# Side-chain replacements in a nanobody directed at an ArsR/SmtB transcription factor

The target is a transcription factor of the ArsR/SmtB family from Bacillales, and the sequence used here may represent only one of its domains.

Target sequence: MNENIAKIASLISDTSRATILVHLMDGRAHPATKLAHVAKIKPQTASFHLNKLYEAQIVEVEKHGRHRYYKLTNHELAESLEKLLYIAPCEPIRSFKQAKANKKIQY

The binder is a nanobody (VHH) of 118 residues.

Starting sequence: QVKLEESGGGLVQAGGSLRLSCAASGRTDGIYLYGWFRQTPGKERELVAAIFWVSGRTHYADSVKGRFTISRDNAKSTVYLQMNSLKPEDTAVYYCAARDISTGLSYWGPGTQVTVSS

Predicted starting complex, target first:
Amino acid sequence: MNENIAKIASLISDTSRATILVHLMDGRAHPATKLAHVAKIKPQTASFHLNKLYEAQIVEVEKHGRHRYYKLTNHELAESLEKLLYIAPCEPIRSFKQAKANKKIQY
Amino acid sequence: QVKLEESGGGLVQAGGSLRLSCAASGRTDGIYLYGWFRQTPGKERELVAAIFWVSGRTHYADSVKGRFTISRDNAKSTVYLQMNSLKPEDTAVYYCAARDISTGLSYWGPGTQVTVSS
């Protein structure tokens, strides 16, 4: 088995890390504070996730003064993640009619 | 929660154009992909077009390529579908949908009817 594929998959399976990666898909460098905000997590938690991604070479870091900025390492990674997100299965349709029908079925 | 509301549907003659809008409100920070789907009676809902919110990359069904264009206005949290060279086969209820990475859920609008007369 290719251990790099499994390692990458496990790193992006966390919801907070996945949210961070989605916000890096414009290919620009973003400050860690913005990434923490969009993932709705504390700065310390965001730093933990970003360090895991950095150690796995999924993101790179740029220092601009006292601030750290992160971006995806290449466009091929970003396109691959978008394709996975495009084909990934999602939960059933959520609407008022759908939620009511689902409750009936669950009996 | 995310609320989606479509507008811009209606009756148009074949060869005409319509522009659909989908306004998103609520907690949209986790939405990474917006799409337009359509459904005719007795058939499965089908994807028409999709746009990745951050990258702006788009995808289209073969049946609409070259005629339909999906776009977004980040400031207004709004997605558009420009429909040109409309055919009677495009008659359907059009739904806006959004995928949230943080909840794993798809959100749907109530739909807007598009009717193309021959």

The site on the target is largely helical. It includes a stretch from T15 to D26, the residue V38, and a later stretch carrying the acidic E79 and E82 and the bulky L85 and Y86, followed by a loop from A88 to I93. Numbering is sequential along each chain and follows no antibody scheme.

Every structure and binding outcome described here comes from computation, and none from measurement. Each trial makes one replacement in the incumbent, the best design so far, and is compared with it.

## Trial 1: S55G

After S55G, the predicted affinity for the target is lower. In the starting design, this CDR2 serine rests against the target's M25 and hydrogen-bonds to its E82. Glycine has no side chain for either role, which may explain the loss, although the variant yields no reliable pose to inspect.

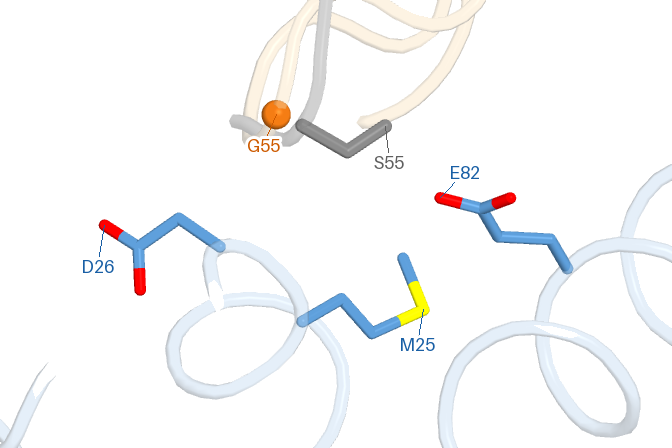
Close-up of S55G, with the old side chain in gray, the new residue in orange and the target's M25, D26 and E82 in blue. Dashes in these pictures mark polar contacts in a single prediction; the text follows the consensus of the predictions, so the two can differ.

## Trial 2: D29L

D29L greatly hurts predicted binding. In CDR1, D29 makes a backbone hydrogen bond to the target's H23. Leucine could in principle keep that bond, so the contact does not explain the result, and the variant cannot be placed with confidence.

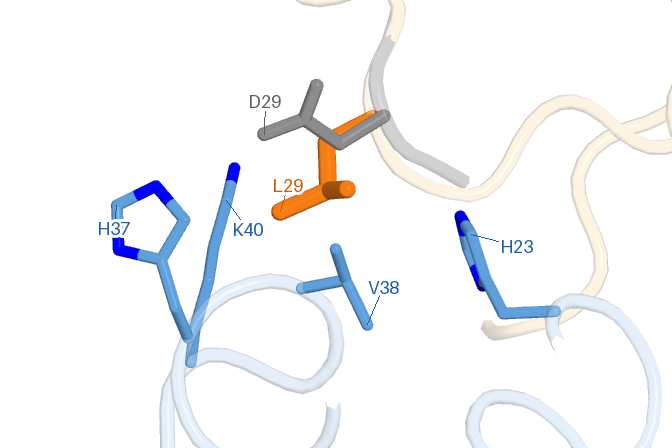
D29L laid onto the earlier design's pose, with the target's H23, H37, V38 and K40.

## Trial 3: R99E

The predicted effect of R99E, judged against the incumbent, is a large reduction in binding. From CDR3, R99 hydrogen-bonds to the backbone of the target's L85, Y86 and A88 and lies against C90. Carbonyl oxygens exposed at the end of a helix suit a positive hydrogen-bond donor, so an acid is probably a poor match. No dependable pose emerges.

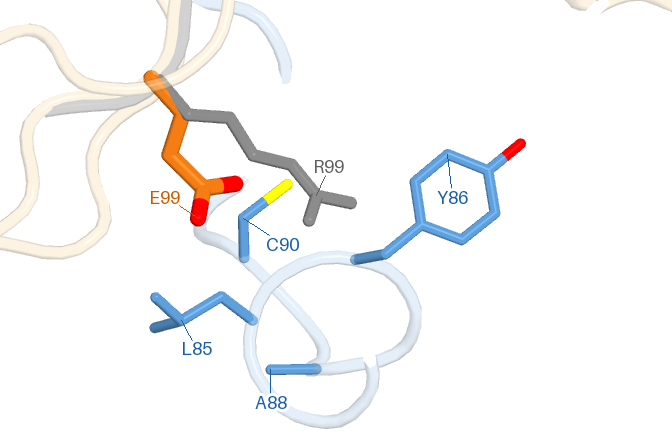
R99E laid onto the earlier design's pose, with the target's L85, Y86, A88 and C90.

## Trial 4: R57L

The R57L variant's modelled grip is much looser than before. The CDR2 arginine lies along the target's E79 and E82 and forms a salt bridge with E82. Leucine offers this acidic patch no countercharge, a likely cause of the decline, though the variant's position is uncertain.

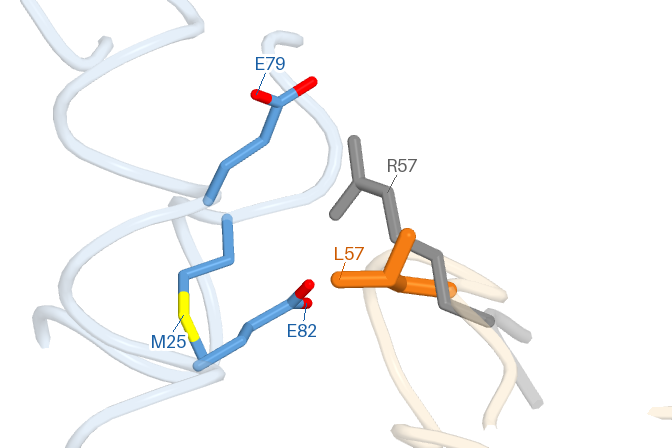
R57L beside the target's M25, E79 and E82.

## Trial 5: R99D

After R99D, the computed affinity is far lower. Like glutamate, aspartate cannot donate the hydrogen bonds that R99 makes to the backbone of the target's L85, Y86 and A88, and it is shorter still. The pose is again unresolved, but the shared outcome suggests that this site disfavors negative charge.

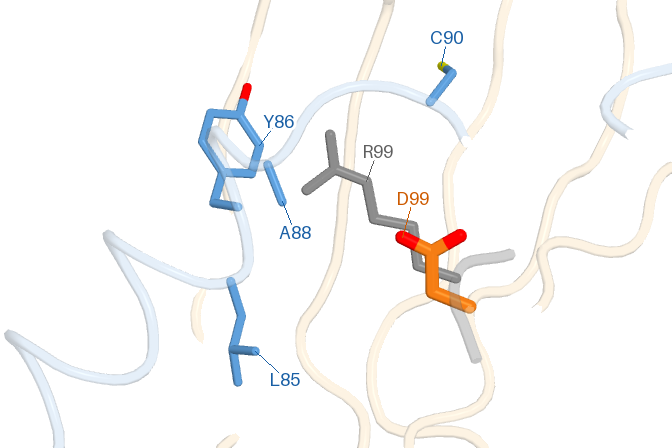
R99D with the target's L85, Y86, A88 and C90.

## Trial 6: Y32F

Y32F neither helps nor hurts predicted binding appreciably. The CDR1 tyrosine contacts the target's V22 and L85 and hydrogen-bonds to the L85 backbone. In a shifted pose, phenylalanine keeps only the packing on L85. The hydroxyl therefore appears dispensable, and the starting design remains the incumbent.

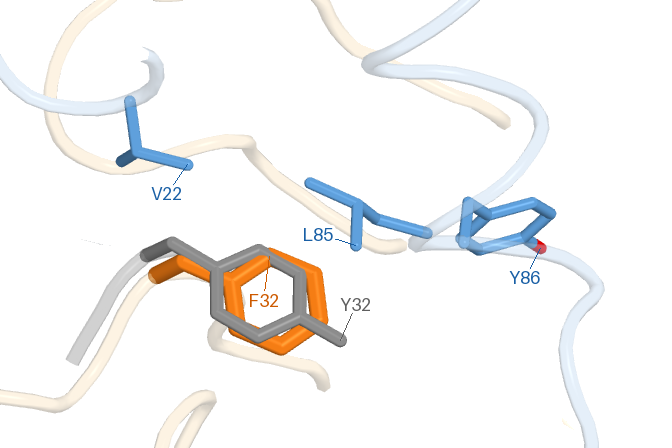
Y32F among the target's V22, L85 and Y86.

## Trial 7: G30N

The effect of G30N on computed binding is an improvement. The CDR1 glycine has no persistent contact with the target, whereas asparagine hydrogen-bonds to the target's H23 and to the backbone of V38. The pose shifts and the binder's R57 no longer packs on the target's E82, but the new bonds from the amide plausibly outweigh that loss. G30N is carried forward as the new incumbent.

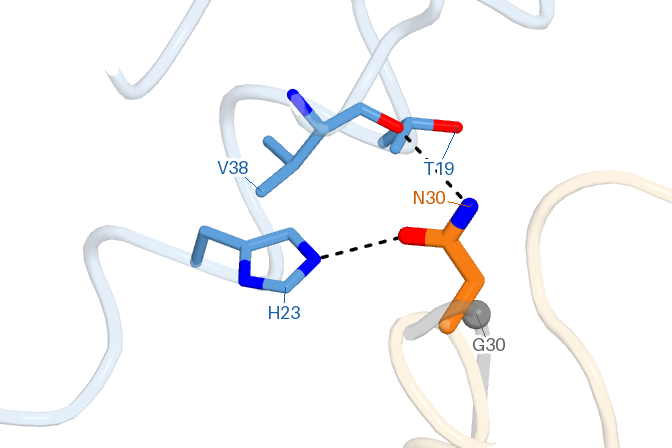
G30N near the target's T19, H23 and V38.

## Trial 8: H59M

The H59M variant's predicted grip is about the same as before. At this CDR2 position, histidine and methionine both lie against the target's Y86, although the pose moves. The contact seems to need some bulk, with no particular demand for an imidazole. The incumbent keeps H59.

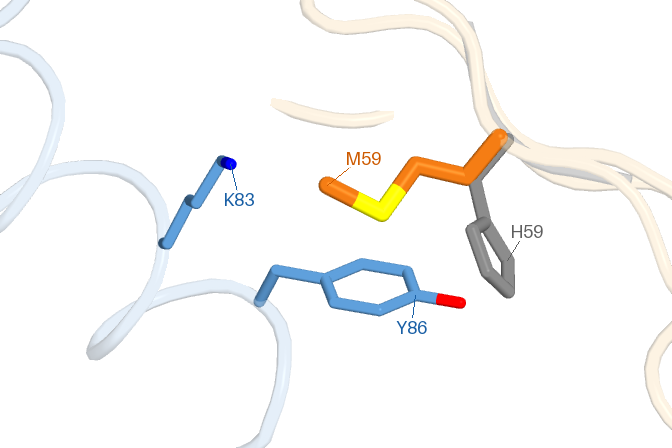
H59M with the target's K83 and Y86.

## Trial 9: Y32M

After Y32M, the predicted affinity is far lower. No credible pose shows methionine taking over the tyrosine's contacts with the target's V22 and L85. Since phenylalanine is tolerated, albeit in the starting design, the likely requirement is a flat, rigid aromatic ring, which a flexible hydrophobic chain cannot imitate.

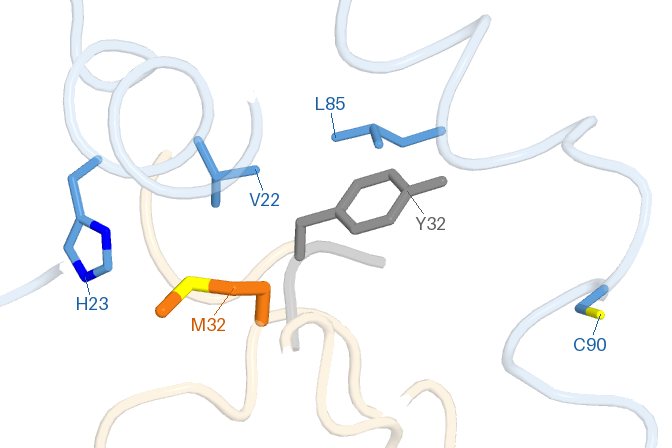
Y32M amid the target's V22, H23, L85 and C90.

## Trial 10: R99D

R99D, now made alongside N30, greatly hurts computed binding. In the incumbent, R99 hydrogen-bonds to the backbone of the target's L85 and Y86, while the aspartate only grazes C90. The gain in CDR1 evidently cannot compensate for an acid in place of this donor.

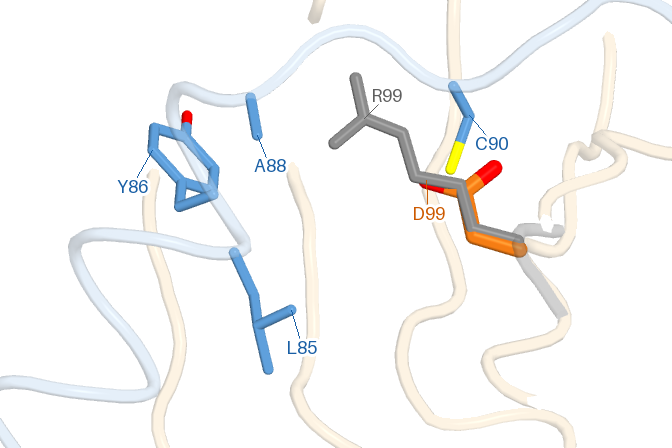
R99D beside the target's L85, Y86, A88 and C90.

## Trial 11: L33I

The predicted effect of L33I on binding is essentially neutral. Both isomers pack from CDR1 against the target's Y86, with a shift in pose between them. The aromatic ring appears to accept either aliphatic shape, and L33 is retained.

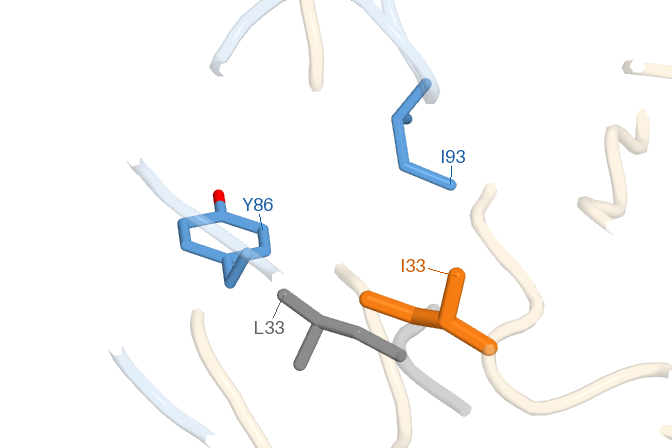
L33I with the target's Y86 and I93.

## Trial 12: S55D

The S55D variant's modelled grip is much looser than before. The serine touches the target's M25 and hydrogen-bonds to E82, so an aspartate would bring negative charge close to that glutamate. Repulsion is a reasonable inference, though there is no trustworthy pose to confirm it.

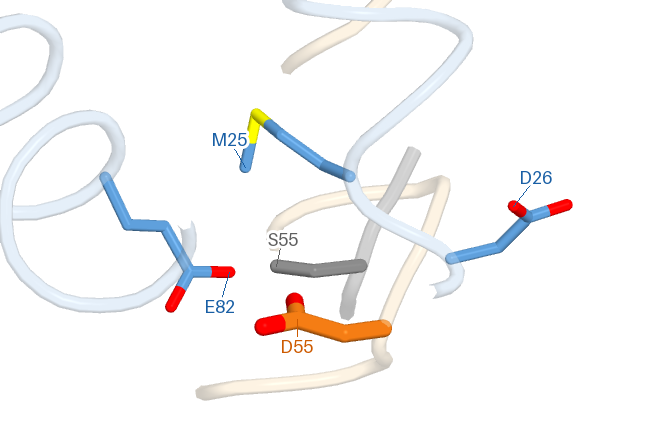
S55D near the target's M25, D26 and E82.

## Trial 13: R99L

After R99L, the computed affinity is lower. The arginine's hydrogen bonds to the backbone of the target's L85 and Y86 disappear. The pose shifts, and both L99 and the binder's framework residue F37 settle against the target's I93. The penalty is milder than with the acids, suggesting that losing the donor is costly and that negative charge adds to the cost.

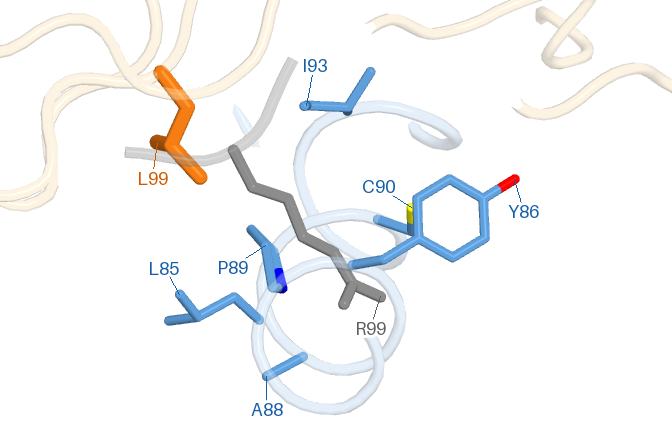
R99L with the target's L85, Y86, A88, P89, C90 and I93.

## Trial 14: R57Y

R57Y severely hurts predicted binding. In the incumbent, R57 packs and forms a salt bridge with the target's E79, while the tyrosine variant has no well-defined pose. Tyrosine supplies bulk and a hydroxyl yet fares poorly, as leucine does, which points to positive charge as the important property.

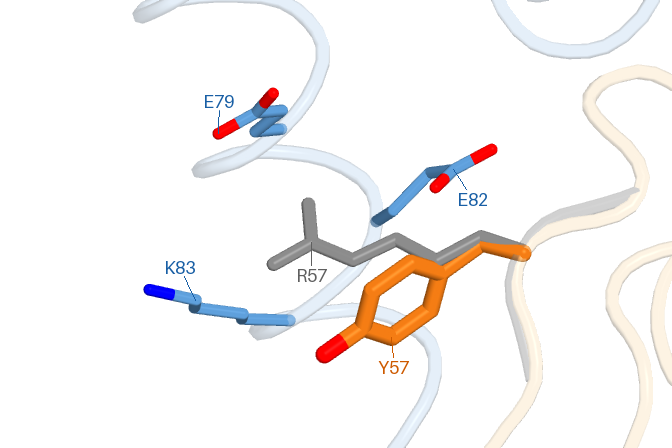
R57Y laid onto the earlier design's pose, with the target's E79, E82 and K83.

## Trial 15: S55H

The effect of S55H on modelled binding is a reduction. Histidine preserves the serine's contact with the target's M25 and its hydrogen bond to E82, and adds packing on E82. However, the binder's nearby R57 loses both its packing and its salt bridge with the target's E79. The larger ring may satisfy its own partners at the arginine's expense.

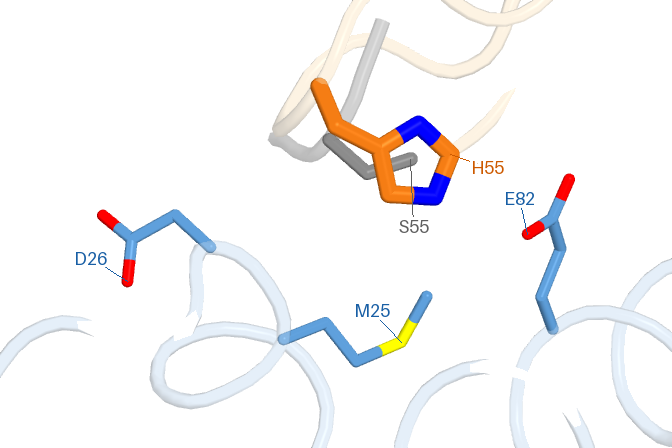
S55H beside the target's M25, D26 and E82.

## Trial 16: Y107N

The Y107N variant's predicted grip is looser than before. Neither residue at this CDR3 position touches the target consistently, so the effect is presumably indirect. The pose shifts, and the binder's N30 loses its hydrogen bonds to the target's H23 and V38. A new salt bridge from the binder's D29 to the target's K40 apparently does not make up the difference.

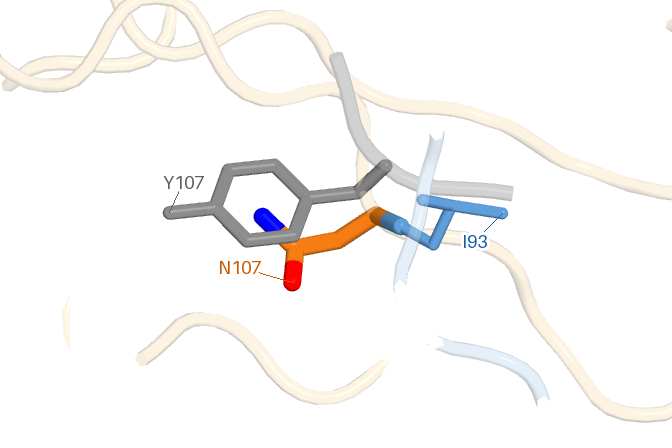
Y107N with the target's I93.

## Trial 17: D29L

After D29L, this time with N30 present, the predicted affinity is about the same. The aspartate's backbone hydrogen bond to the target's H23 gives way to leucine packing on V38, and in the shifted pose the binder's R57 regains its packing on the target's E82. The contrast with trial 2 suggests that N30 anchors CDR1 well enough to make D29 less important. The incumbent keeps D29.

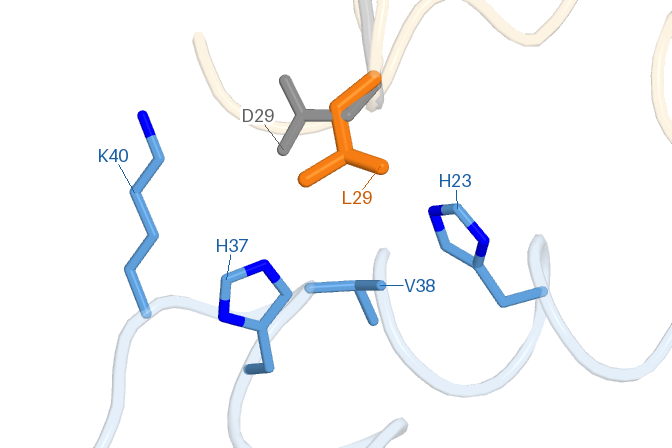
D29L near the target's H23, H37, V38 and K40.

## Trial 18: Y107H

Y107H hurts computed binding. Histidine, like the tyrosine, makes no lasting contact with the target, yet the pose moves and the binder's N30 again loses its bonds to the target's H23 and V38. The similar results with asparagine and histidine suggest that Y107 helps maintain the binder's shape or orientation.

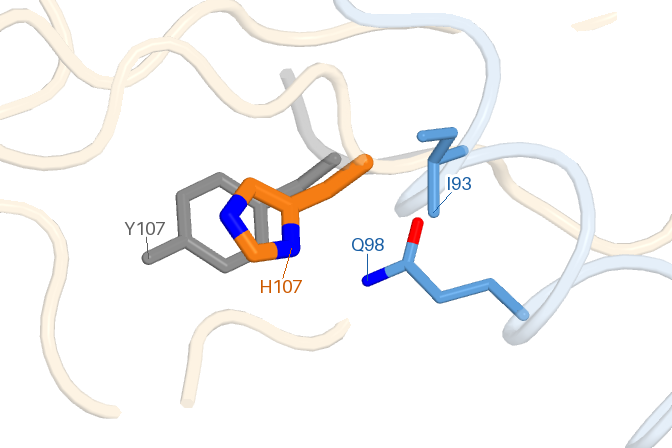
Y107H with the target's I93 and Q98.

## Trial 19: V54F

The predicted effect of V54F, judged against the incumbent, is an improvement. From CDR2, valine packs on the target's V22, H23, M25 and D26. Phenylalanine keeps V22, H23 and M25 but leaves the acidic D26. It gains no new partner, so the benefit may come from a broader ring covering this largely nonpolar patch more fully. V54F is carried forward.

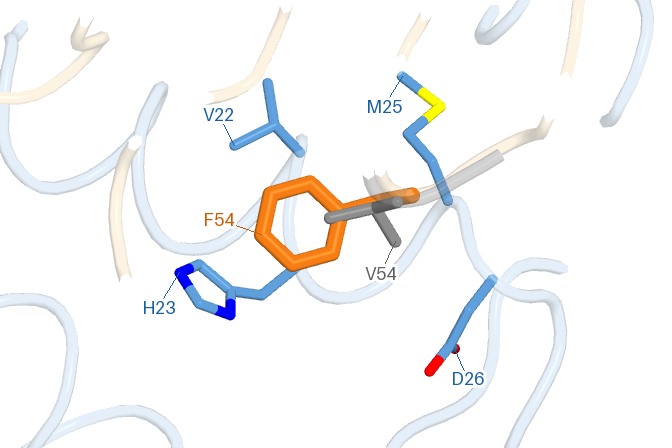
V54F against the target's V22, H23, M25 and D26.

## The final design

The best design overall combines G30N and V54F. It is predicted to bind far better than the starting design, and its modelled interface is of moderate confidence.

Final sequence: QVKLEESGGGLVQAGGSLRLSCAASGRTDNIYLYGWFRQTPGKERELVAAIFWFSGRTHYADSVKGRFTISRDNAKSTVYLQMNSLKPEDTAVYYCAARDISTGLSYWGPGTQVTVSS

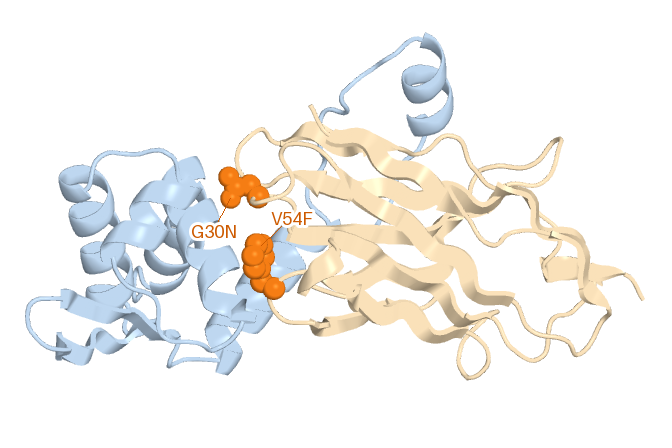
The whole final complex, with the target in pale blue, the binder in pale orange and the side chains that differ from the start as orange spheres.

## What the target wants from a binder

The predictions favor a hydrophobic center flanked by well-matched polar contacts. At the center, they prefer an aromatic ring at binder position 32, against the target's L85, and phenylalanine over valine at position 54, against its V22, H23 and M25. The target's Y86 is less selective, accepting leucine or isoleucine at binder position 33 and histidine or methionine at 59. The binder's L47, F52 and I101 also pack against the target, but their preferences are untested.

Around this center, the predictions favor arginine at binder position 57 for the target's E79 and E82, and arginine at 99 for the backbone near its L85. Position 30 benefits from asparagine, which reaches the target's H23 and V38. Position 55 appears to need a small, uncharged hydrogen-bond donor, since serine outperforms glycine, aspartate and histidine.

The modelled results argue most strongly against acids at binder positions 55 and 99, uncharged residues at 57, and methionine at 32. They also favor keeping the binder's Y107 despite its lack of steady contact, and caution against replacing D29 with leucine unless N30 is present.